# An antibody Fv against a DUF1971 domain, swap by swap

The surface this antibody covers is a set of β-strands bordered by loops and a short helical stretch, where aromatic side chains lie among charged ones. It belongs to a DUF1971 domain-containing protein from Alphaproteobacteria.

Target sequence: MLNTFPNNLVRYSETSVFNEDTVPEGLQRNHKTKPGVWAKAVVTRGSIDYILEDTPEDVLRVDAGNFALIEPEVPHHVRVTGEVTFQLEFYRAQNT

Starting Fv: VH: EVKLEESGGGLVQPGGSMKLSCVASGFDSDRHFMNWVRQSPEKGLEWVAEIQSVNDQNVTYYAESVKGRFTISSDKSKRSVYLQMNNLRAEDTGIYFCSLHLSTYWYWGQGTLVTVSS VL: QAVVTQESALTTSPGETVTLTCRSSTGAIDIDDQVNWVQEKPDHLFTGLIGGTDRRVPGVPARFSGSLIGDKAALTITGAQTDDEAIYFCALLEPDTIVFGGGTKLTVL

This is the structural model for those sequences.
């Protein structure tokens, strides 16, 4: 799990806001972002579980007001356990 | 209602220069990205340059085919984006579109024709 | 750099459902590609339809929808109309560039 979010990242896009009924199935199974693509899973209501595929027993619960940091190319998935509102924000490095 | 109006296209000789302008209105955002995209019969749609405006700070990006020859810039007070094109080549011929990327959505202008020919 | 491939042409009829696809040479298209779909009508009139994979641009008719199907991005027109005859491009947002497909010419007969 990445301990820091690089200071040179700029948000360039974001998904629709998801709820427990609209979370894409692809996010709930083994998923990773492409090289150079950073993301935040930003929770505004309820919670999600953020799970790295290499350490599936280490579940990170992300509550409203917080986010999970998604590092490029790291296999993960999201698990929804109840009512939730969240969105993915996509970031890229400046000056690359 | 987002509106994008390009201007400045025309006929220019190889090696020449031209400056395109785009006036963008109908939105209010501290985070938006303006793009130039060109269309030609041989290459289809080709992204040219982007200027990202985030909290009054600008970052620019260029396609490899135009780096060092083209410069994208903006004047926030005039809600305008510019494309300075230098050392023009025949392969730069095309219709140049101003495009706004705002909150994931893309809006397009009507384009301005640039013809590079002897 | 990715090469983005689309069907060169498709034909449909009024009232039918048609799906246009978009494929990347570098791997599966996923939500992080933030696919855009753009319609071109004569004379070079471009209209954004879909951004962020599935987000319809305000004012775009509900018959247009975006999705991911397998490894591809898709634009589906449910109940095609004769006015939907156009060229449709997809675009992938890469970290420091934007990659367009070659476009699909849709004929509605």
């Amino acid at each position: 799990m990445l301990n820091t979010f690089p200071n040179n990242l700029v948000r360039y896009s974001e998904t629709s806001v998801f709820n427990e009924d609209t979370v894409p199935e692809g996010l709930q199974r083994n998923h990773k972002t492409k090289p150079g693509v950073w993301a935040k899973a930003v929770v505004t209501r309820g919670s999600i579980d953020y799970i790295l595929e290499d350490t599936p027993e280490d579940v990170l619960r992300v509550d409203a007001g917080n986010f999970a940091l998604i590092e490029p190319e790291v296999p993960h998935h999201v698990r929804v356990t109840g009512e939730v509102t969240f969105q993915l924000e996509f970031y890229r490095a400046q000056n690359t | 209602e987002v509106k994008l109006e390009e201007s400045g296209g025309g006929l220019v000789q190889p090696g020449g220069s031209m400056k395109l302008s785009c006036v963008a209105s109908g939105f209010d955002s501290d985070r938006h990205f303006m793009n130039w995209v060109r269309q030609s019969p041989e290459k289809g749609l080709e992204w040219v340059a982007e200027i990202q405006s985030v909290n009054d700070q600008n970052v620019t990006y260029y396609a490899e085919s135009v780096k060092g020859r083209f410069t994208i810039s903006s004047d926030k007070s005039k809600r305008s984006v510019y494309l300075q094109m230098n050392n023009l080549r025949a392969e730069d011929t095309g219709i140049y579109f101003c495009s706004l990327h705002l909150s994931t959505y893309w809006y397009w202008g009507q384009g301005t024709l640039v013809t590079v020919s002897s | 750099q990715a090469v983005v491939t689309q069907e060169s042409a498709l034909t449909t009829s009024p009232g039918e459902t048609v799906t246009l696809t978009c494929r990347s040479s570098t791997g599966a298209i996923d939500i992080d590609d933030q696919v855009n779909w753009v319609q071109e009508k004569p004379d070079h009139l471009f209209t954004g339809l879909i951004g962020g994979t599935d987000r319809r641009v305000p004012g775009v008719p509900a018959r247009f929808s975006g999705s991911l199907i397998g490894d591809k991005a898709a634009l589906t027109i449910t109940g095609a109309q004769t006015d939907d005859e156009a060229i449709y491009f997809c675009a992938l947002l890469e970290p420091d560039t934007i990659v367009f497909g070659g476009g699909t010419k849709l004929t509605v007969l």

All structures and effects on binding described here are computed predictions, not measurements. Numbering runs sequentially along each chain and follows no antibody scheme.

At the start, the heavy chain meets target Arg11, Tyr12, Glu14 and Arg92. CDR-L1 reaches from target Phe18 and Phe90 to Lys34, while CDR-L3 lies against target Tyr12, Gly36 and Val37. Each variant is built on the best design so far, the current lead, and compared with it.

## Along the target's Arg11–Ser16 stretch

Light-chain D32E+R55I+L93F is predicted to diminish binding sharply. Light-chain Asp32 forms a salt bridge with target Lys34 and hydrogen-bonds to its backbone, whereas the longer glutamate only rests against target Phe90. Light-chain Ile55 loses the arginine's contacts with target Glu14 and Ser16, and light-chain residue 93 moves from target Tyr12 to Glu25. The whole antibody shifts, so no single swap can be blamed. The starting design remains the current lead.

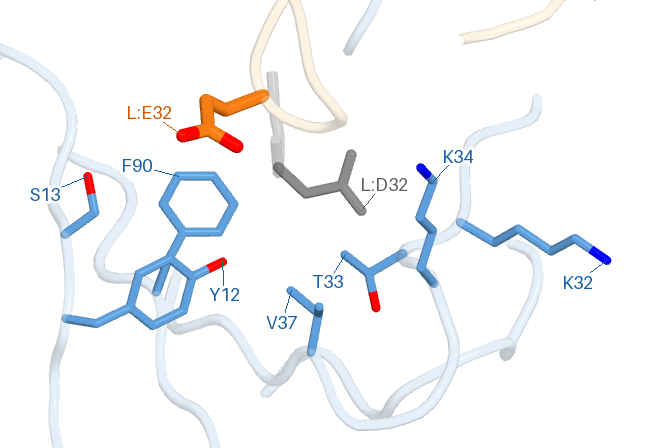
Light-chain D32E, with the old side chain in gray, the new one in orange, and target residues including Thr33, Lys34 and Phe90 in blue. The close-ups each come from a single predicted structure, whose polar contacts are dashed; only those that persist from model to model count as bonds in the text.

Heavy-chain R31D + light-chain L93Y leaves predicted binding about the same. Removing heavy-chain Arg31 relieves a close approach to the like-charged target Arg11 but sacrifices a salt bridge with target Glu14. Light-chain Tyr93 keeps contact with target Tyr12 and adds Arg92. These effects may cancel or may each be small, and neither swap is kept.

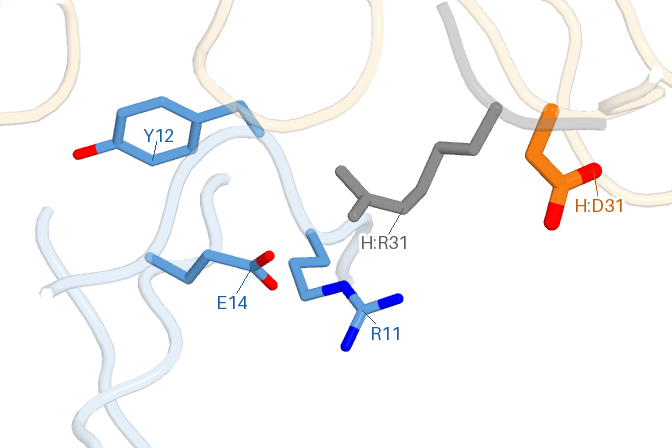
Heavy-chain R31D beside target Arg11, Tyr12 and Glu14.

With heavy-chain F33W + light-chain D33E, predicted binding is weaker. The enlarged side chains keep their respective target partners, Tyr12 and Lys34. However, light-chain Gln34 loses its hold on target Ser13 and Phe90, which may outweigh new heavy-chain hydrogen bonds elsewhere. The pair is dropped.

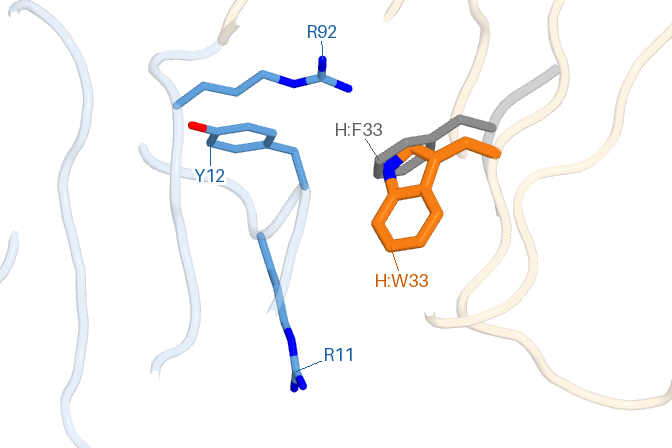
Heavy-chain F33W with target Arg11, Tyr12 and Arg92.

Light-chain R55S is predicted to boost binding and becomes the current lead. The CDR-L2 arginine hydrogen-bonds to the backbone of target Glu14 and leans on Ser16, which serine merely grazes. Across the interface, heavy-chain Gln52 and Tyr61 gain hydrogen bonds to the target's Arg11 backbone and Arg92, respectively. A small side chain here plausibly lets the Fv settle better, even at the cost of a local bond.

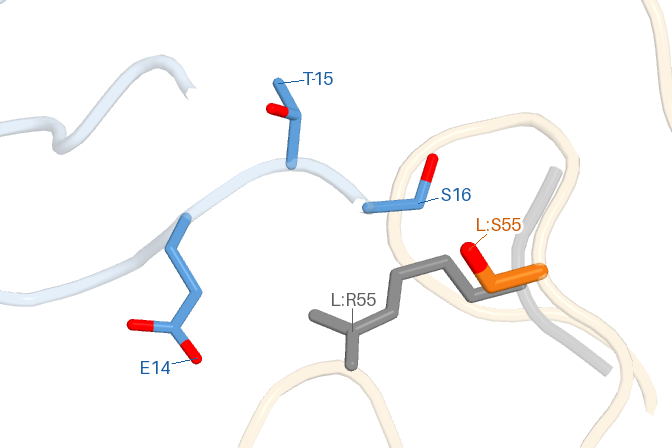
Light-chain R55S near target Glu14, Thr15 and Ser16.

Light-chain L93I+T97G is expected to enhance affinity, and both swaps are carried forward. In the current lead, light-chain Leu93 only skims target Tyr12, and isoleucine restores close contact. Light-chain Gly97 comes just within reach of target Arg92, while heavy-chain Arg31 gains a salt bridge with target Glu89. Branching near the backbone and a flexible glycine may reshape CDR-L3, but their contributions cannot be separated.

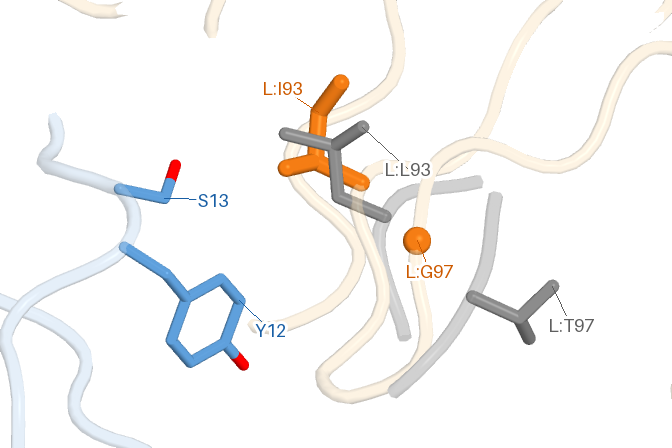
Light-chain L93I+T97G with target Tyr12 and Ser13.

## CDR-L1 and the CDR3 loops

Light-chain D32Y is predicted to destabilize the complex severely and is discarded. Tyrosine touches a broader target patch, including Leu27, His31 and Leu88, and hydrogen-bonds to target His76. Yet it gives up the salt bridge and backbone hydrogen bond to target Lys34, and light-chain Ile31 leaves target Thr15 and Phe18. Added contact area apparently cannot replace a well-placed charge.

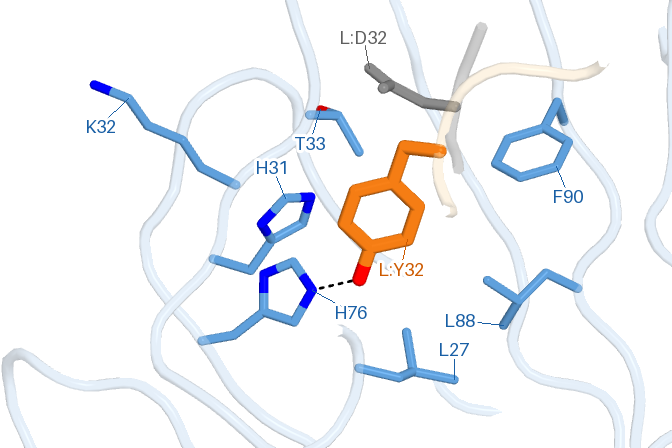
Light-chain D32Y among target Leu27, His31, His76, Leu88 and Phe90.

Heavy-chain S103G+Y105D + light-chain E94L comes out behind in the prediction, so the current lead stands. Before and after, heavy-chain residue 103 only brushes target Glu14, light-chain residue 94 only brushes target Tyr12 and Arg92, and heavy-chain residue 105 has no lasting contact. The cost may be indirect, since heavy-chain Thr104 leaves target Thr15 and Ser16, and light-chain Asp30 loses its hydrogen bond to target His31.

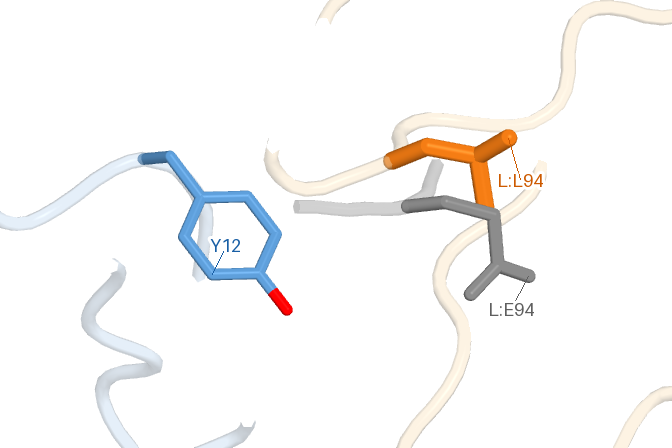
Light-chain E94L beside target Tyr12.

Light-chain I29F is expected to reduce affinity and is not kept. Isoleucine sits at the fringe of target Lys34, and phenylalanine finds no stable partner. The neighboring light-chain Ala28 loses its backbone hydrogen bond to that lysine, suggesting that the larger ring disturbs the shape of CDR-L1.

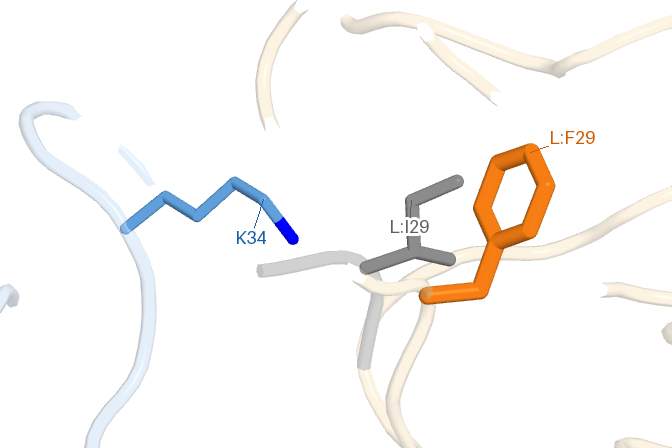
Light-chain I29F near target Lys34.

For heavy-chain F33Y + light-chain D32L, predicted binding is weaker, and the current lead is unchanged. Leucine resembles aspartate in shape and still meets target Thr33 and Phe90, but it cannot make the polar bonds to target Lys34. Heavy-chain Tyr33 gains a hydrogen bond to target Glu14, while heavy-chain Arg31 loses its salt bridges with target Glu14 and Glu89. Either swap could be responsible.

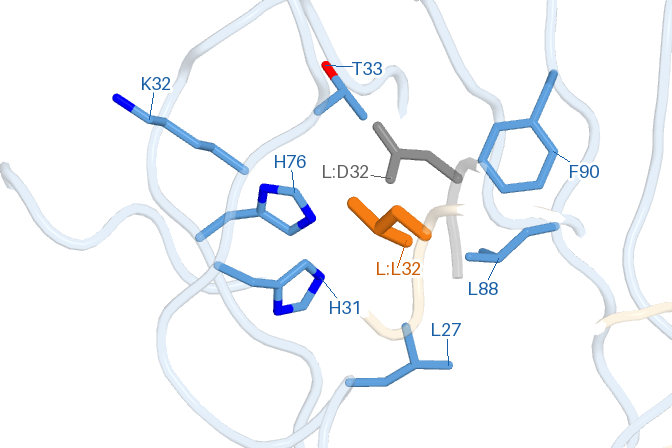
Light-chain D32L with target His31, Thr33 and Phe90.

Heavy-chain S103G + light-chain V35P+E94L is predicted to stabilize the complex and becomes the current lead. Heavy-chain Gly103 and light-chain Leu94 remain peripheral, and light-chain Pro35, like the valine it replaces, makes no sustained target contact. The gains lie elsewhere: heavy-chain Val59 meets target Val10, and the backbones of heavy-chain Arg31 and Thr60 bond to target Arg11 and Gln94. The earlier variant sharing two of these swaps carries heavy-chain Y105D and lacks the proline. Proline may therefore help by stiffening the base of CDR-L1, Y105D may be harmful, or both.

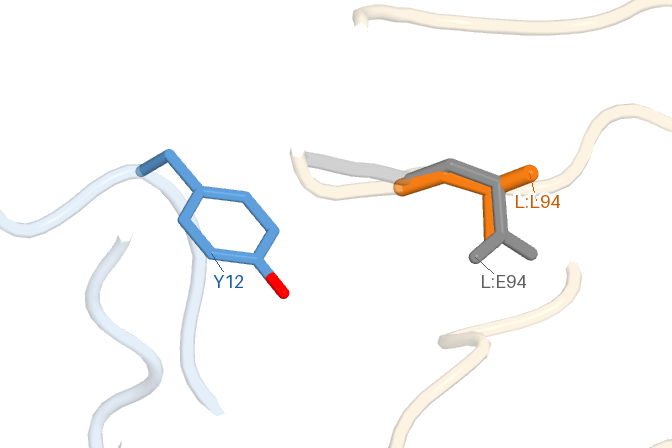
Light-chain E94L, one of this variant's swaps, with target Tyr12.

## CDR-L3 and the surrounding rim

Light-chain D33W+P95M falls far behind in the prediction and is set aside. Tryptophan still lies against target Lys34 but cannot reproduce the aspartate's salt bridge. Methionine preserves the proline's contacts with target Tyr12, Val37 and Arg92 and adds Gly36. The lost charge pair seems the likelier cause, although neither swap is tested alone.

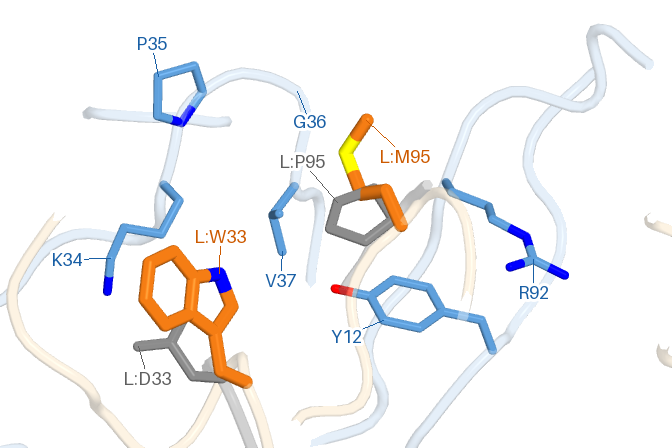
Light-chain D33W+P95M with target Tyr12, Lys34, Gly36, Val37 and Arg92.

Light-chain I93V makes no appreciable difference to predicted binding. Valine is a carbon shorter yet still reaches target Tyr12, so that carbon appears dispensable. The current lead keeps isoleucine.

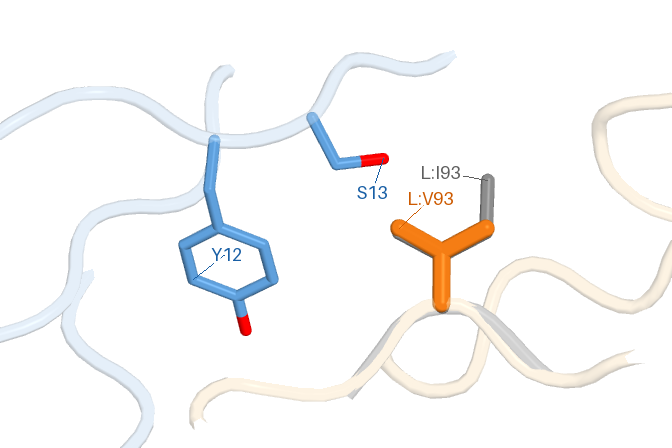
Light-chain I93V beside target Tyr12 and Ser13.

Light-chain P95H comes out level in the prediction, and proline stays. Histidine retains contact with target Tyr12 and Val37 and extends to Gly36. The hydrogen bond to target Arg92 comes from this residue's backbone, which may explain why a very different side chain is tolerated.

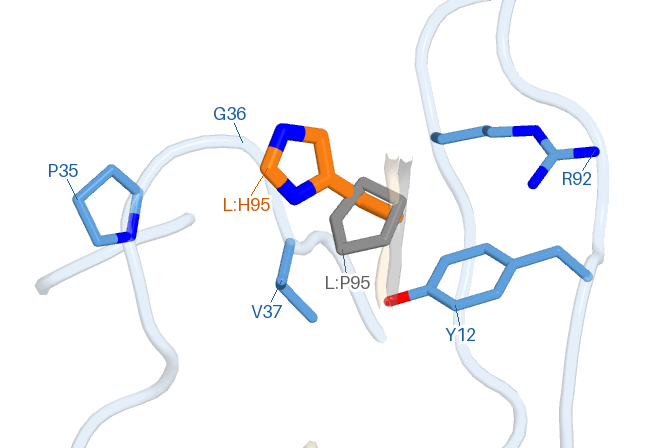
Light-chain P95H among target Tyr12, Gly36, Val37 and Arg92.

Light-chain I31V+L94A+P95T is predicted to diminish binding and is not adopted. Light-chain Ile31 nestles against target Thr15, Phe18 and Leu27; valine keeps Leu27 but trades the others for Pro24. Light-chain Ala94 stays marginal, and light-chain Thr95 preserves the proline's contacts. Poorer filling of the largely hydrophobic patch at target Phe18 is a reasonable but unproven explanation.

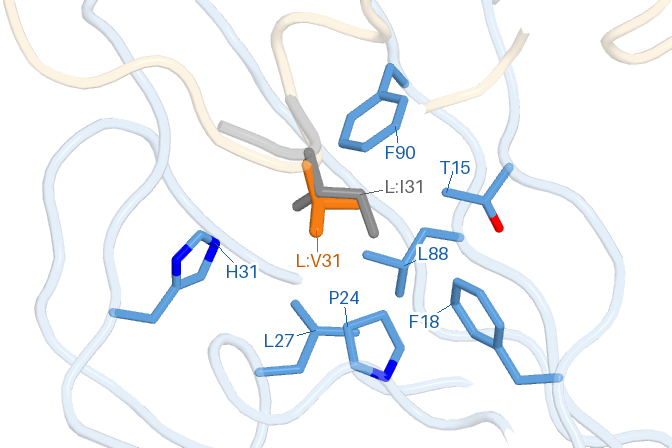
Light-chain I31V with target Thr15, Phe18, Pro24 and Leu27.

Heavy-chain V59I + light-chain D33V+S55L is expected to reduce affinity greatly, leaving the current lead in place. Heavy-chain Ile59 loosens from target Val10, and light-chain Val33 cannot form the salt bridge with target Lys34. Light-chain Leu55 presses on target Ser16, returning bulk to a site where serine is favored over arginine. Any of these changes could contribute.

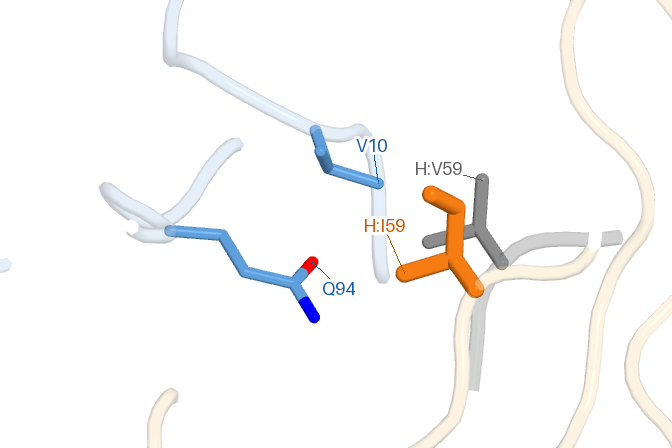
Heavy-chain V59I near target Val10 and Gln94.

Predicted binding is essentially unchanged by light-chain I93N, which is not carried forward. The polar asparagine makes only glancing contact with target Tyr12 and Ser13. Isoleucine's closer fit against that tyrosine thus seems to matter little in the current lead, a reason not to credit it alone for the earlier gain from light-chain L93I+T97G.

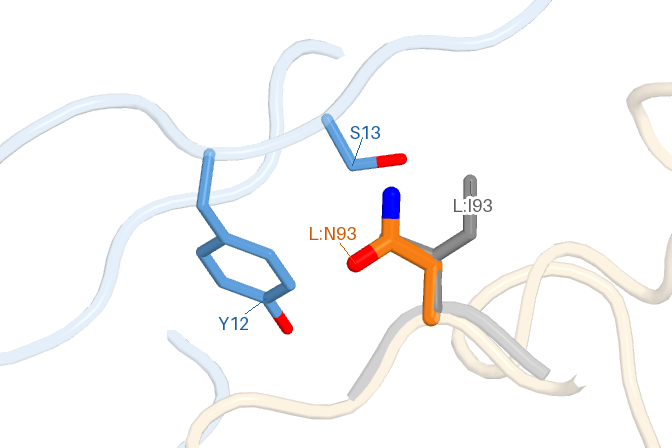
Light-chain I93N beside target Tyr12 and Ser13.

## The heavy-chain loops and the target's Lys34 loop

Heavy-chain G103S, a return to the starting residue, is expected to leave affinity about where it is. Glycine and serine both lie at the edge of target Glu14. Glycine stays, but the reversal suggests that the earlier gain owes more to its companions, light-chain V35P+E94L.

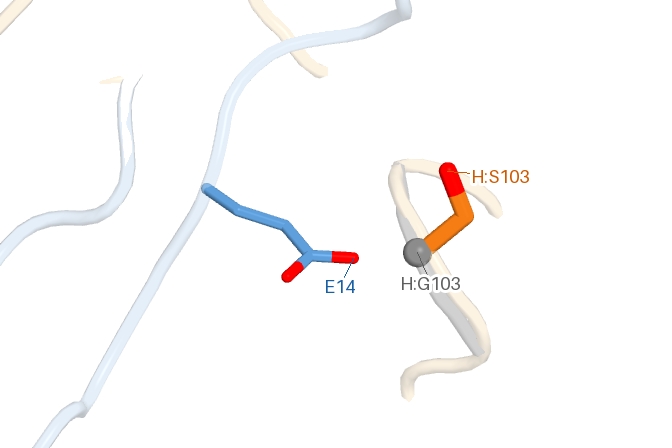
Heavy-chain G103S near target Glu14.

Heavy-chain F33N + light-chain D30W+D32S is predicted to destabilize the complex and is rejected. Heavy-chain Asn33 replaces aromatic contact along target Arg11, Tyr12 and Ser13 with a hydrogen bond to the Tyr12 backbone. Light-chain Trp30 spreads over target Lys32, Thr33 and Lys34 but loses the bond to His31. Light-chain Ser32 no longer bonds to target Lys34. The loss of these acidic and aromatic side chains probably outweighs the new contacts.

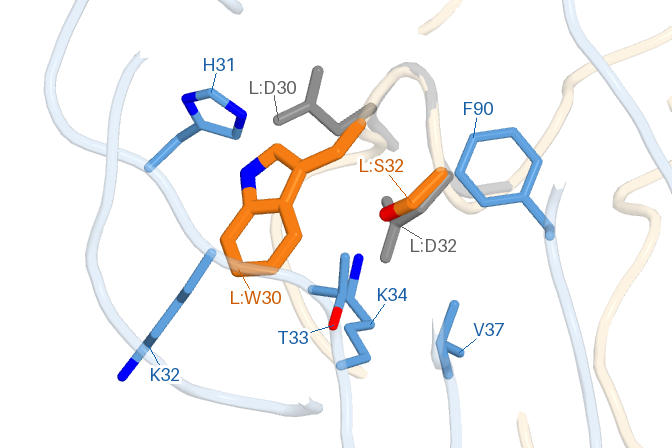
Light-chain D30W+D32S with target His31, Lys32, Thr33, Lys34 and Phe90.

## The whole interface

The best design carries heavy-chain S103G + light-chain V35P+R55S+L93I+E94L+T97G. Its predicted binding is far stronger than that of the starting Fv, and its interface is modelled with confidence.

Final Fv: VH: EVKLEESGGGLVQPGGSMKLSCVASGFDSDRHFMNWVRQSPEKGLEWVAEIQSVNDQNVTYYAESVKGRFTISSDKSKRSVYLQMNNLRAEDTGIYFCSLHLGTYWYWGQGTLVTVSS VL: QAVVTQESALTTSPGETVTLTCRSSTGAIDIDDQPNWVQEKPDHLFTGLIGGTDSRVPGVPARFSGSLIGDKAALTITGAQTDDEAIYFCALILPDGIVFGGGTKLTVL

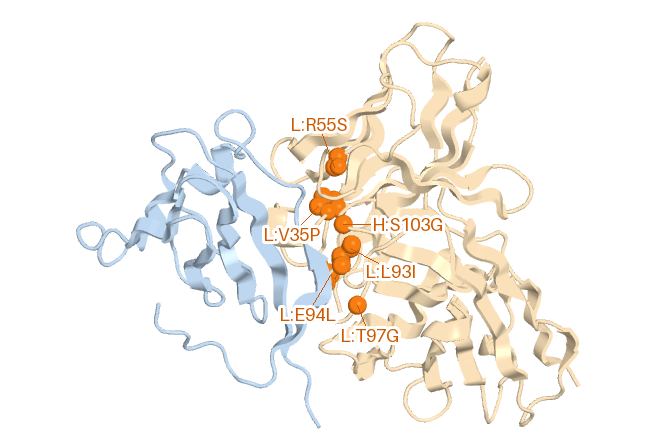
The final complex, with the target in pale blue, the Fv in pale orange and side chains that differ from the start as orange spheres.

Above all, the predictions favor short acidic side chains facing target Lys34. Every variant that replaces light-chain Asp32 or Asp33 falls behind, even with glutamate, although only D32Y is tested alone. Beside them, the favored design keeps light-chain Asp30 bonded to target His31 and hydrophobic light-chain Ile31 against target Phe18 and Leu27.

On the heavy chain, it retains aromatic Phe33 over target Tyr12 and acidic Glu50, never varied, opposite target Arg92. Heavy-chain Arg31 pairs with target Glu14 and Glu89, though one early variant loses it at no net cost.

The predicted gains come from around these contacts: a small serine at light-chain position 55, and grouped swaps that may adjust the shapes of CDR-L1 and CDR-L3. Light-chain position 93 accepts isoleucine, valine or asparagine, and position 95 accepts proline or histidine with its backbone bond to target Arg92 intact. The predictions argue against aromatic bulk at light-chain positions 29 and 32, and against trading the charge pairs at target Lys34 for a larger contact surface.